# Substitutions in a nanobody against an Enterococcus PqqD family protein

Target, a PqqD family protein from Enterococcus: MRLNGELAYEKLGNDLYLSLNDEIYLLDNEVSIYIFELLKTNVALSHVKEKVLIRFADSGDYSNEEKEKYITEFISDLINNQILLQDQVNQ

Starting nanobody: QVQLQESGGGLVQPGGSLRLSCAASGTSVELNLMGWYRQAPGKERELVASISSTGVLRYAESVEGRFTISRDNVKNTLYLQMNSLKPEDTAMYYCRDDDLGSWGQGTQVTVSS

A model of the two together, with the target as the first chain:
């Protein structure tokens, strides 16, 4: 997985602003911003999940299953908006 | 059955503020992709802002910095705070559940110069 080469982004205070296709996306929570920082390095989804679960292990409000579901849904949002690009998959 | 009821529109001077509300039933503003759209006379309906289930906020570039989408999951209500309003913001504003394709009836916003 890799970020779209046309994506512009800037961190302003505690928020991350993304610009693509005449639209602005705002990430305003710590988990989403941390995931985005990992995605700058062209990492696999399994590696992202591992890092997030370790980094936010002390968050007692959610099970690891709930956290993994959040990560998967967030990544899907980025793909659907073409912020994140998947590698080509041979059928 | 999904119902979306918008309110909070009205007549305002340029530079003014309005807050739109969308009370939802039969769907969840927390779990679904929810958005505000607008349509000015003679124009196509366009996205203004959306909020995803994971809290990703999306804005048209023309409204970024002036408009803020939010939700109250307890009241199951979607909001649009509109600041620094301009005559070009004059439109019918619609709430939409983007996952279900359901629309509200709309609320008129008129910014008089």
């Amino acid at each position: 997985m890799r970020l779209n080469g046309e994506l512009a982004y800037e961190k302003l205070g505690n928020d991350l602003y993304l610009s693509l296709n005449d639209e602005i996306y705002l990430l305003d929570n710590e988990v989403s911003i941390y995931i985005f920082e990992l995605l700058k390095t062209n990492v696999a989804l399994s590696h992202v999940k591992e890092k997030v679960l370790i980094r936010f292990a002390d968050s007692g409000d959610y099970s690891n299953e709930e956290k993994e579901k959040y990560i998967t849904e967030f990544i899907s949002d980025l793909i659907n908006n073409q912020i994140l690009l998947q590698d080509q998959v041979n059928q | 059955q999904v119902q979306l009821q918008e309110s909070g529109g009205g007549l305002v001077q340029p530079g003014g503020s309005l807050r739109l509300s969308c009370a939802a039933s039969g769907t969840s503003v927390e779990l679904n992709l929810m958005g505000w759209y607008r349509q000015a006379p003679g124009k196509e309906r366009e996205l203004v802002a959306s909020i995803s289930s994971t809290g990703v906020l999306r804005y048209a570039e023309s409204v970024e910095g002036r408009f803020t989408i939010s939700r109250d999951n307890v009241k199951n209500t979607l909001y649009l705070q509109m600041n620094s309003l301009k005559p070009e913001d004059t439109a019918m504003y619609y709430c939409r559940d983007d996952d279900l394709g359901s629309w509200g009836q709309g609320t008129q916003v008129t910014v008089s110069s």

The site combined target strands spanning Glu23 to Leu27, their flanking loops, and a helical face bearing target Tyr70, Glu73, Phe74, Asp77 and Asn81. The nanobody engaged it mainly through CDR2, with Leu57 and Tyr59 pairing backbone to backbone with the target, and Ser52 and Thr54 meeting the helix.

Every structure and binding outcome here was computed, and none was measured. Numbering is sequential along each chain and follows no antibody scheme. Residues belong to the nanobody unless marked as the target's.

## Isoleucine at 57

The mutant carrying isoleucine in place of Leu57 was predicted to underperform the starting design. Leucine had packed against target Leu26 and shared a backbone hydrogen bond with it, whereas the mutant could not be placed reliably. Branching next to the backbone may have suited this position poorly.

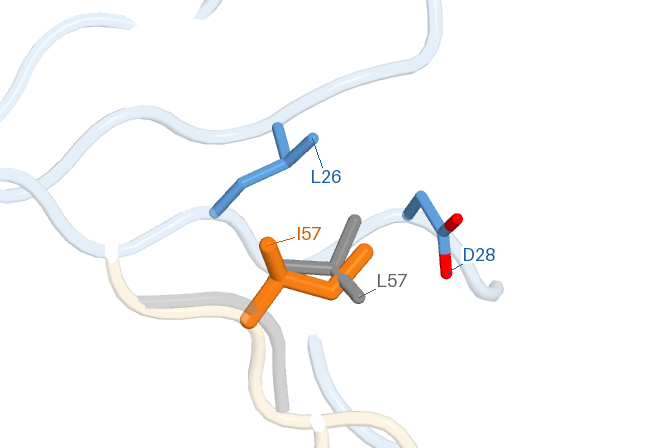
Isoleucine in place of Leu57 near target Leu26 and Asp28, with the old side chain gray, the new one orange and target residues blue. In every panel, a dashed line is a polar contact in that particular model; a bond that most other predictions lack is treated as absent in the text.

## Tyrosine at 57, phenylalanine at 59

Binding was evaluated for tyrosine in place of Leu57 with phenylalanine in place of Tyr59, which greatly helped predicted binding. Tyr57 kept leucine's contacts with target Leu26 and added packing and a hydrogen bond to target Asp28. Phe59 retained the backbone bond to target Ile24. The longer reach at 57 was a plausible cause, though neither substitution was tested alone. This mutant became the current lead.

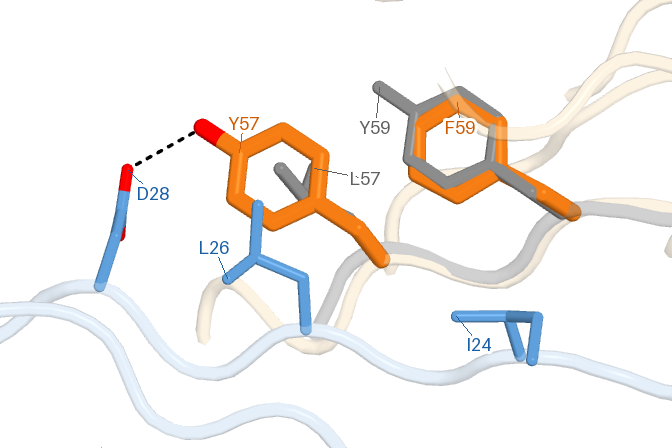
Tyrosine in place of Leu57 and phenylalanine in place of Tyr59, with target Ile24, Leu26 and Asp28.

## Histidine at 52, leucine at 54

With histidine in place of Ser52 and leucine in place of Thr54, predicted binding suffered badly. Both original residues had hydrogen-bonded to target Asp77, and Thr54 had also nestled against target Tyr70, Glu73 and Phe74. No dependable complex emerged, suggesting that the helix preferred a small hydroxyl side chain at one or both positions.

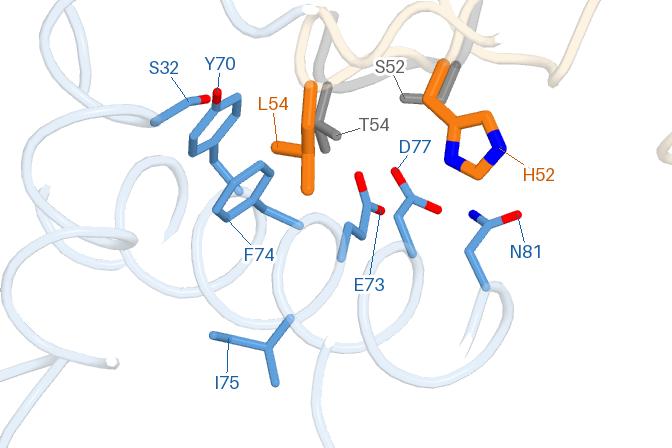
Histidine in place of Ser52 and leucine in place of Thr54, overlaid on the earlier pose near target Tyr70, Phe74 and Asp77.

## Phenylalanine at 57, threonine at 58, glycine at 59

Phenylalanine, threonine and glycine in place of Tyr57, Arg58 and Phe59 were compared with the current lead; the computed outcome was strongly negative. The binding mode became uncertain. Possible costs included the hydrogen bond from Tyr57 to target Asp28, the salt bridge from Arg58 to target Glu23, and a floppier backbone opposite target Ile24.

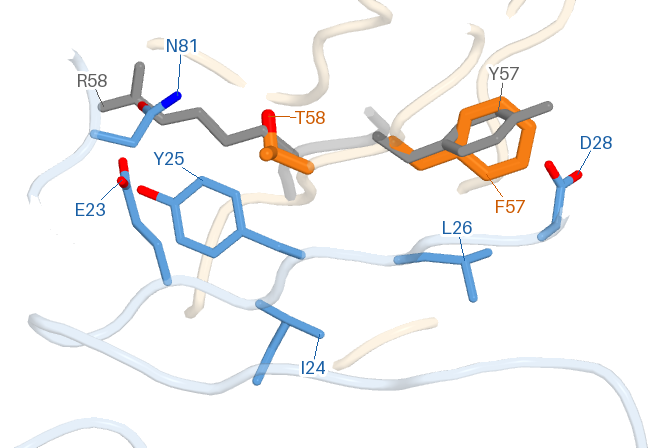
Phenylalanine in place of Tyr57 and threonine in place of Arg58, overlaid on the earlier pose near target Glu23, Leu26 and Asp28.

## Aspartate at 52, phenylalanine at 57

The mutant with aspartate in place of Ser52 and phenylalanine in place of Tyr57 fell far below the current lead in predicted binding. It lacked the hydroxyls that had bonded to target Asp77 and Asp28, and it did not dock convincingly. Repulsion between Asp52 and target Asp77 may have contributed.

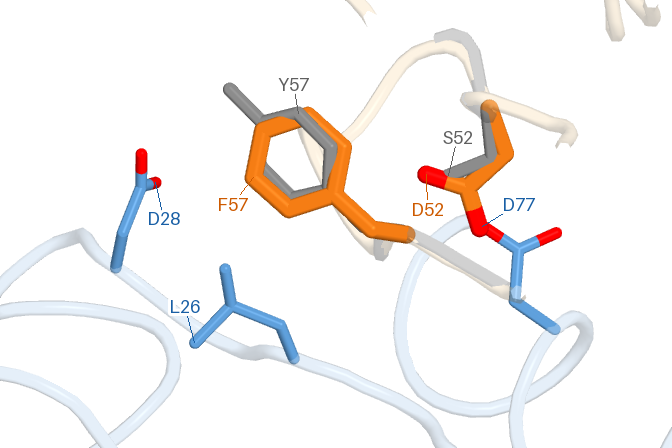
Aspartate in place of Ser52 and phenylalanine in place of Tyr57, overlaid on the earlier pose near target Leu26, Asp28 and Asp77.

## Tyrosine at 54, glutamate at 56

Tyrosine in place of Thr54, evaluated with glutamate in place of Val56, severely hurt modelled binding. No trustworthy placement was found. Valine had rested against target Leu27 and Phe74, a hydrophobic patch where burying a charge would probably be costly, while tyrosine may have crowded the helix.

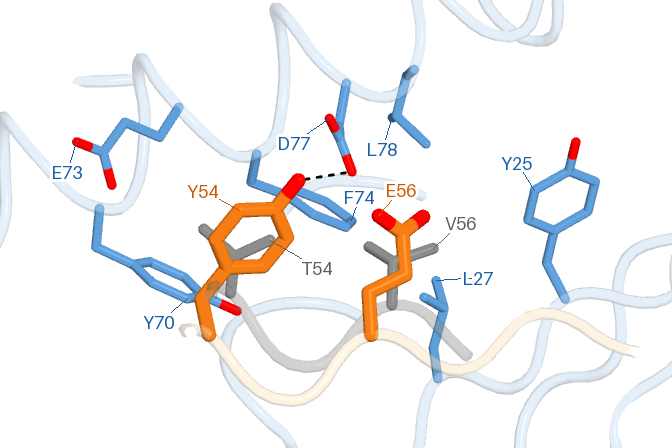
Tyrosine in place of Thr54 and glutamate in place of Val56, with target Leu27, Tyr70, Phe74 and Asp77.

## Tyrosine at 54, lysine at 57, tryptophan at 59

With tyrosine, lysine and tryptophan in place of Thr54, Tyr57 and Phe59, expected binding dropped sharply. The old residues had held both the helix and the strand of the target. The new complex was too uncertain to show which contact failed.

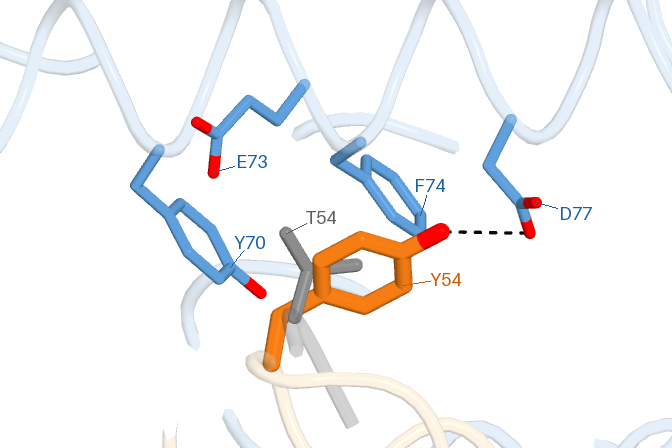
Tyrosine in place of Thr54, with target Tyr70, Glu73, Phe74 and Asp77.

## Asparagine at 52, glycine at 53, tyrosine at 59

Asparagine, glycine and tyrosine in place of Ser52, Ser53 and Phe59 gave a strongly negative computed outcome. No clear binding mode remained. Ser53 had only grazed target Glu73, and Tyr59 had paired with the strand in the starting design, so suspicion fell on disturbing the bond from Ser52 to target Asp77, without proof.

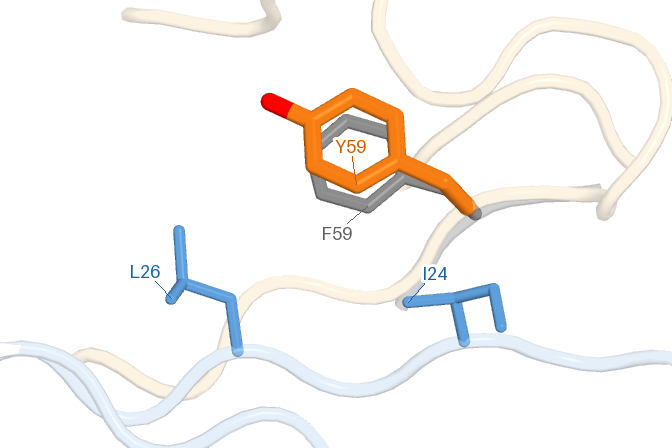
Tyrosine in place of Phe59, with target Ile24 and Leu26.

## Lysine at 58

The mutant carrying lysine in place of Arg58 outperformed the current lead in predicted binding and replaced it. Like arginine, lysine lay against target Glu23 and Tyr25, formed a salt bridge with the former, and hydrogen-bonded to target Asn81. Meanwhile, Tyr57 lost its hydrogen bond to target Asp28. These contacts did not explain the gain.

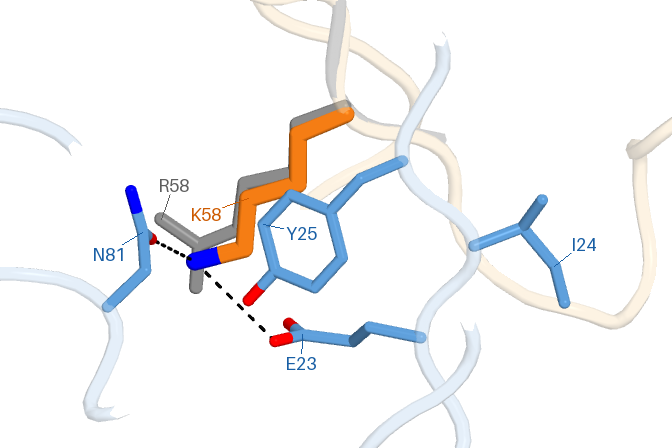
Lysine in place of Arg58, with target Glu23, Tyr25 and Asn81.

## Valine at 57, asparagine at 59

Binding was evaluated for valine in place of Tyr57 with asparagine in place of Phe59, which hurt the prediction greatly. The old residues had made backbone bonds to target Leu26 and Ile24, while the mutant had no well-defined position. Valine branches like isoleucine and may have shared its drawback, although asparagine could also have been responsible.

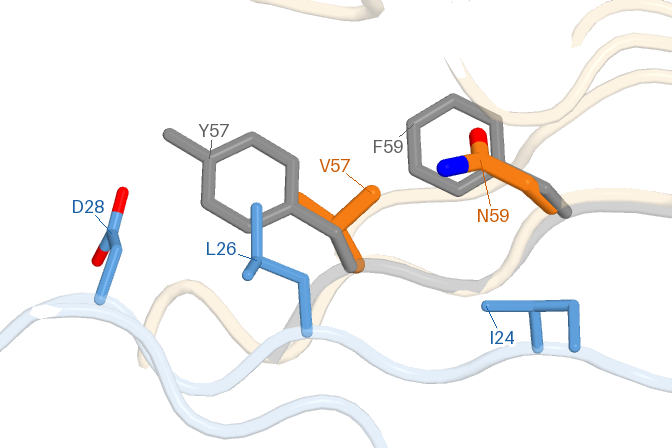
Valine in place of Tyr57 and asparagine in place of Phe59, with target Ile24, Leu26 and Asp28.

## Glycine at 53

With glycine in place of Ser53, predicted binding was essentially unaffected. Serine had merely brushed target Glu73 and glycine made no lasting contact, so little seemed to depend on this hydroxyl. The current lead kept serine.

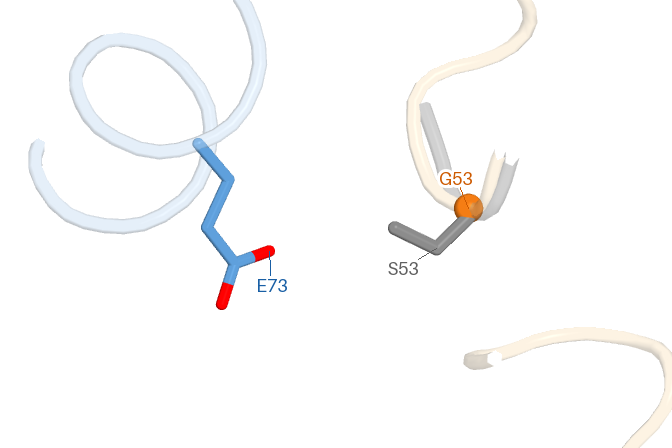
Glycine in place of Ser53, with target Glu73.

## Isoleucine at 57

Isoleucine in place of Tyr57 was compared with the current lead; the computed outcome was strongly negative. Packing and backbone bonding with target Leu26 survived, but Lys58 lost its hydrogen bond to target Asn81. Glu61 also ceased to sit near the like charge of target Asp22. These changes hinted that the branched residue had shifted the paired strand.

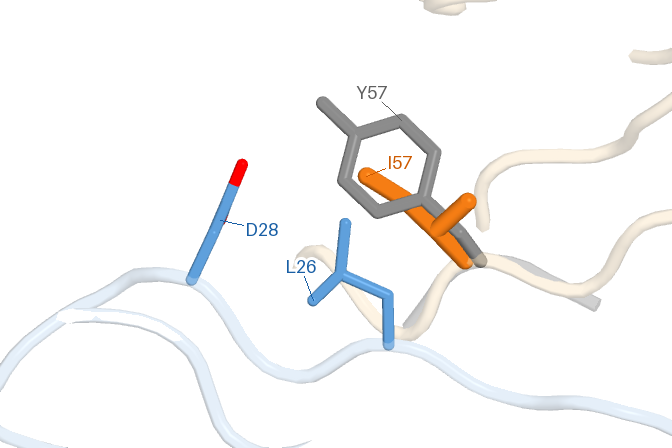
Isoleucine in place of Tyr57, with target Leu26 and Asp28.

## Leucine at 58

The mutant carrying leucine in place of Lys58 was predicted to underperform the current lead by a wide margin. Leucine still packed against target Glu23 and Tyr25, but lost the salt bridge and the hydrogen bond to target Asn81. Packing alone was apparently insufficient here.

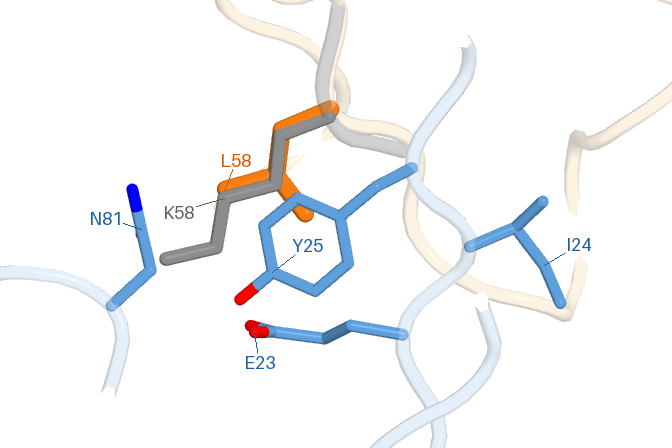
Leucine in place of Lys58, with target Glu23, Tyr25 and Asn81.

## Threonine at 53

Threonine in place of Ser53 hurt modelled binding. Both residues made only glancing contact with target Glu73, leaving the decline unexplained.

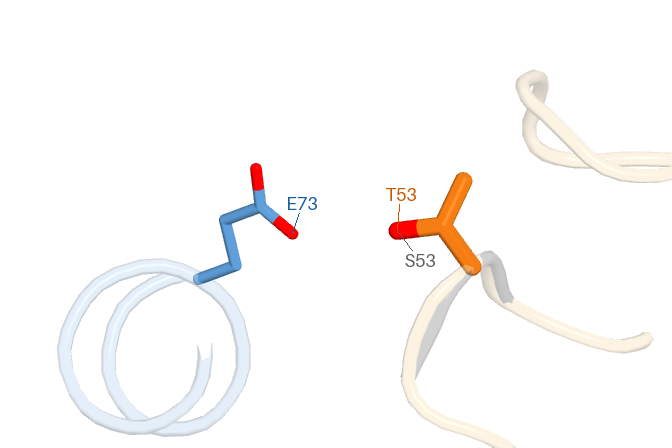
Threonine in place of Ser53, with target Glu73.

## Tyrosine at 53, leucine at 57, valine at 58

With tyrosine, leucine and valine in place of Ser53, Tyr57 and Lys58, predicted binding suffered heavily. The complex could not be modelled reliably. Valine could not supply lysine's polar bonds to target Glu23 and Asn81, which probably accounted for part of the loss.

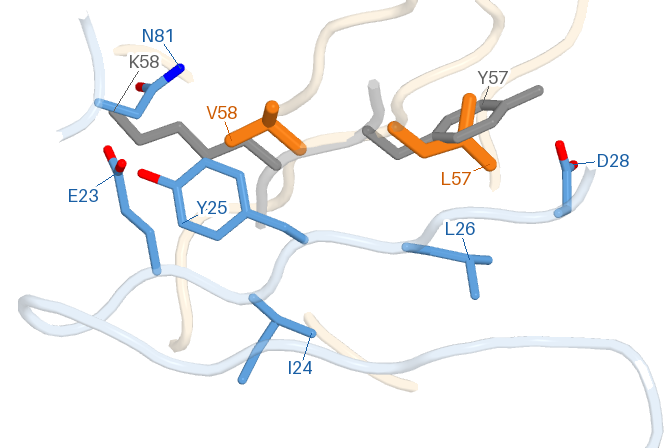
Leucine in place of Tyr57 and valine in place of Lys58, with target Glu23, Leu26 and Asn81.

## Tyrosine at 53, asparagine at 57

For tyrosine in place of Ser53 and asparagine in place of Tyr57, the computed outcome was strongly negative. Yet Asn57 kept the contacts with target Leu26, Tyr53 packed against target Tyr70 and Glu73, and Thr54 gained backbone hydrogen bonds to target Asn29 and Ser32. The added contacts offered no explanation for the poorer result.

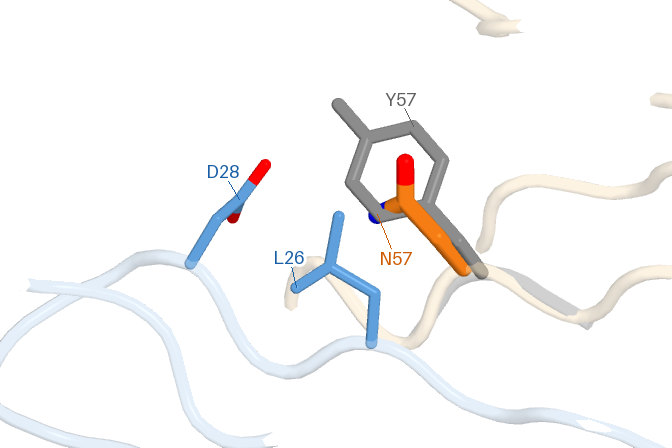
Asparagine in place of Tyr57, with target Leu26 and Asp28.

## Glycine at 53, lysine at 55, methionine at 57

The mutant carrying glycine, lysine and methionine in place of Ser53, Gly55 and Tyr57 outperformed the current lead in predicted binding and succeeded it. Gly55 had only skimmed target Leu26 and Asp28, whereas Lys55 formed a salt bridge with that aspartate. Met57 kept the backbone bond and packed against both target residues, while Gly53 made no stable contact. Glycine alone had been neutral, so the gain probably involved 55, 57 or both.

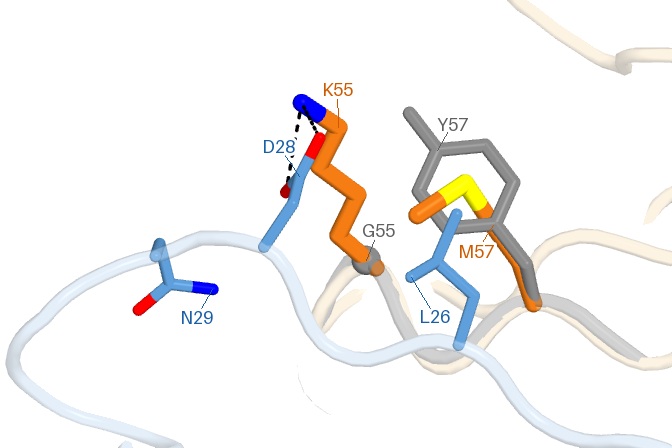
Lysine in place of Gly55 and methionine in place of Tyr57, with target Leu26, Asp28 and Asn29.

## The resulting design and the target's preferences

That mutant was the best overall: QVQLQESGGGLVQPGGSLRLSCAASGTSVELNLMGWYRQAPGKERELVASISGTKVMKFAESVEGRFTISRDNVKNTLYLQMNSLKPEDTAMYYCRDDDLGSWGQGTQVTVSS

It carried Gly53, Lys55, Met57, Lys58 and Phe59, had a confidently modelled interface, and was predicted to bind far better than the start. In this model Lys58 kept its packing and its bond to target Asn81, though no longer the salt bridge.

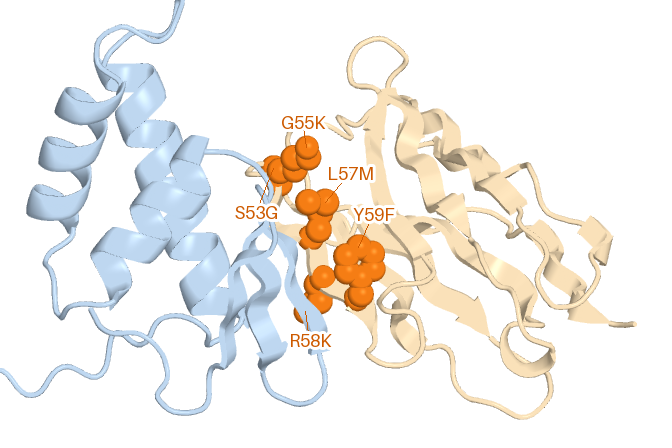
The whole final complex, with the target pale blue, the binder pale orange and side chains that differ from the start as orange spheres.

The predictions favored a CDR2 that paired its backbone at 57 and 59 with target Leu26 and Ile24 while also gripping the helix. On the helical side, they favored small hydroxyl residues at 52 and 54 for target Asp77, and hydrophobic valine at 56 for target Leu27 and Phe74, although these positions were only varied in combination. Along the strand, they favored lysine at 58, an aromatic residue at 59, and methionine or tyrosine at 57, with lysine at 55 accompanying methionine to meet target Asp28.

The predictions argued against isoleucine at 57, a purely hydrophobic residue at 58, and threonine at 53, where serine or glycine sufficed. Less directly, they also disfavored bulk at 52 or 54, acids at 52 or 56, and valine at 57.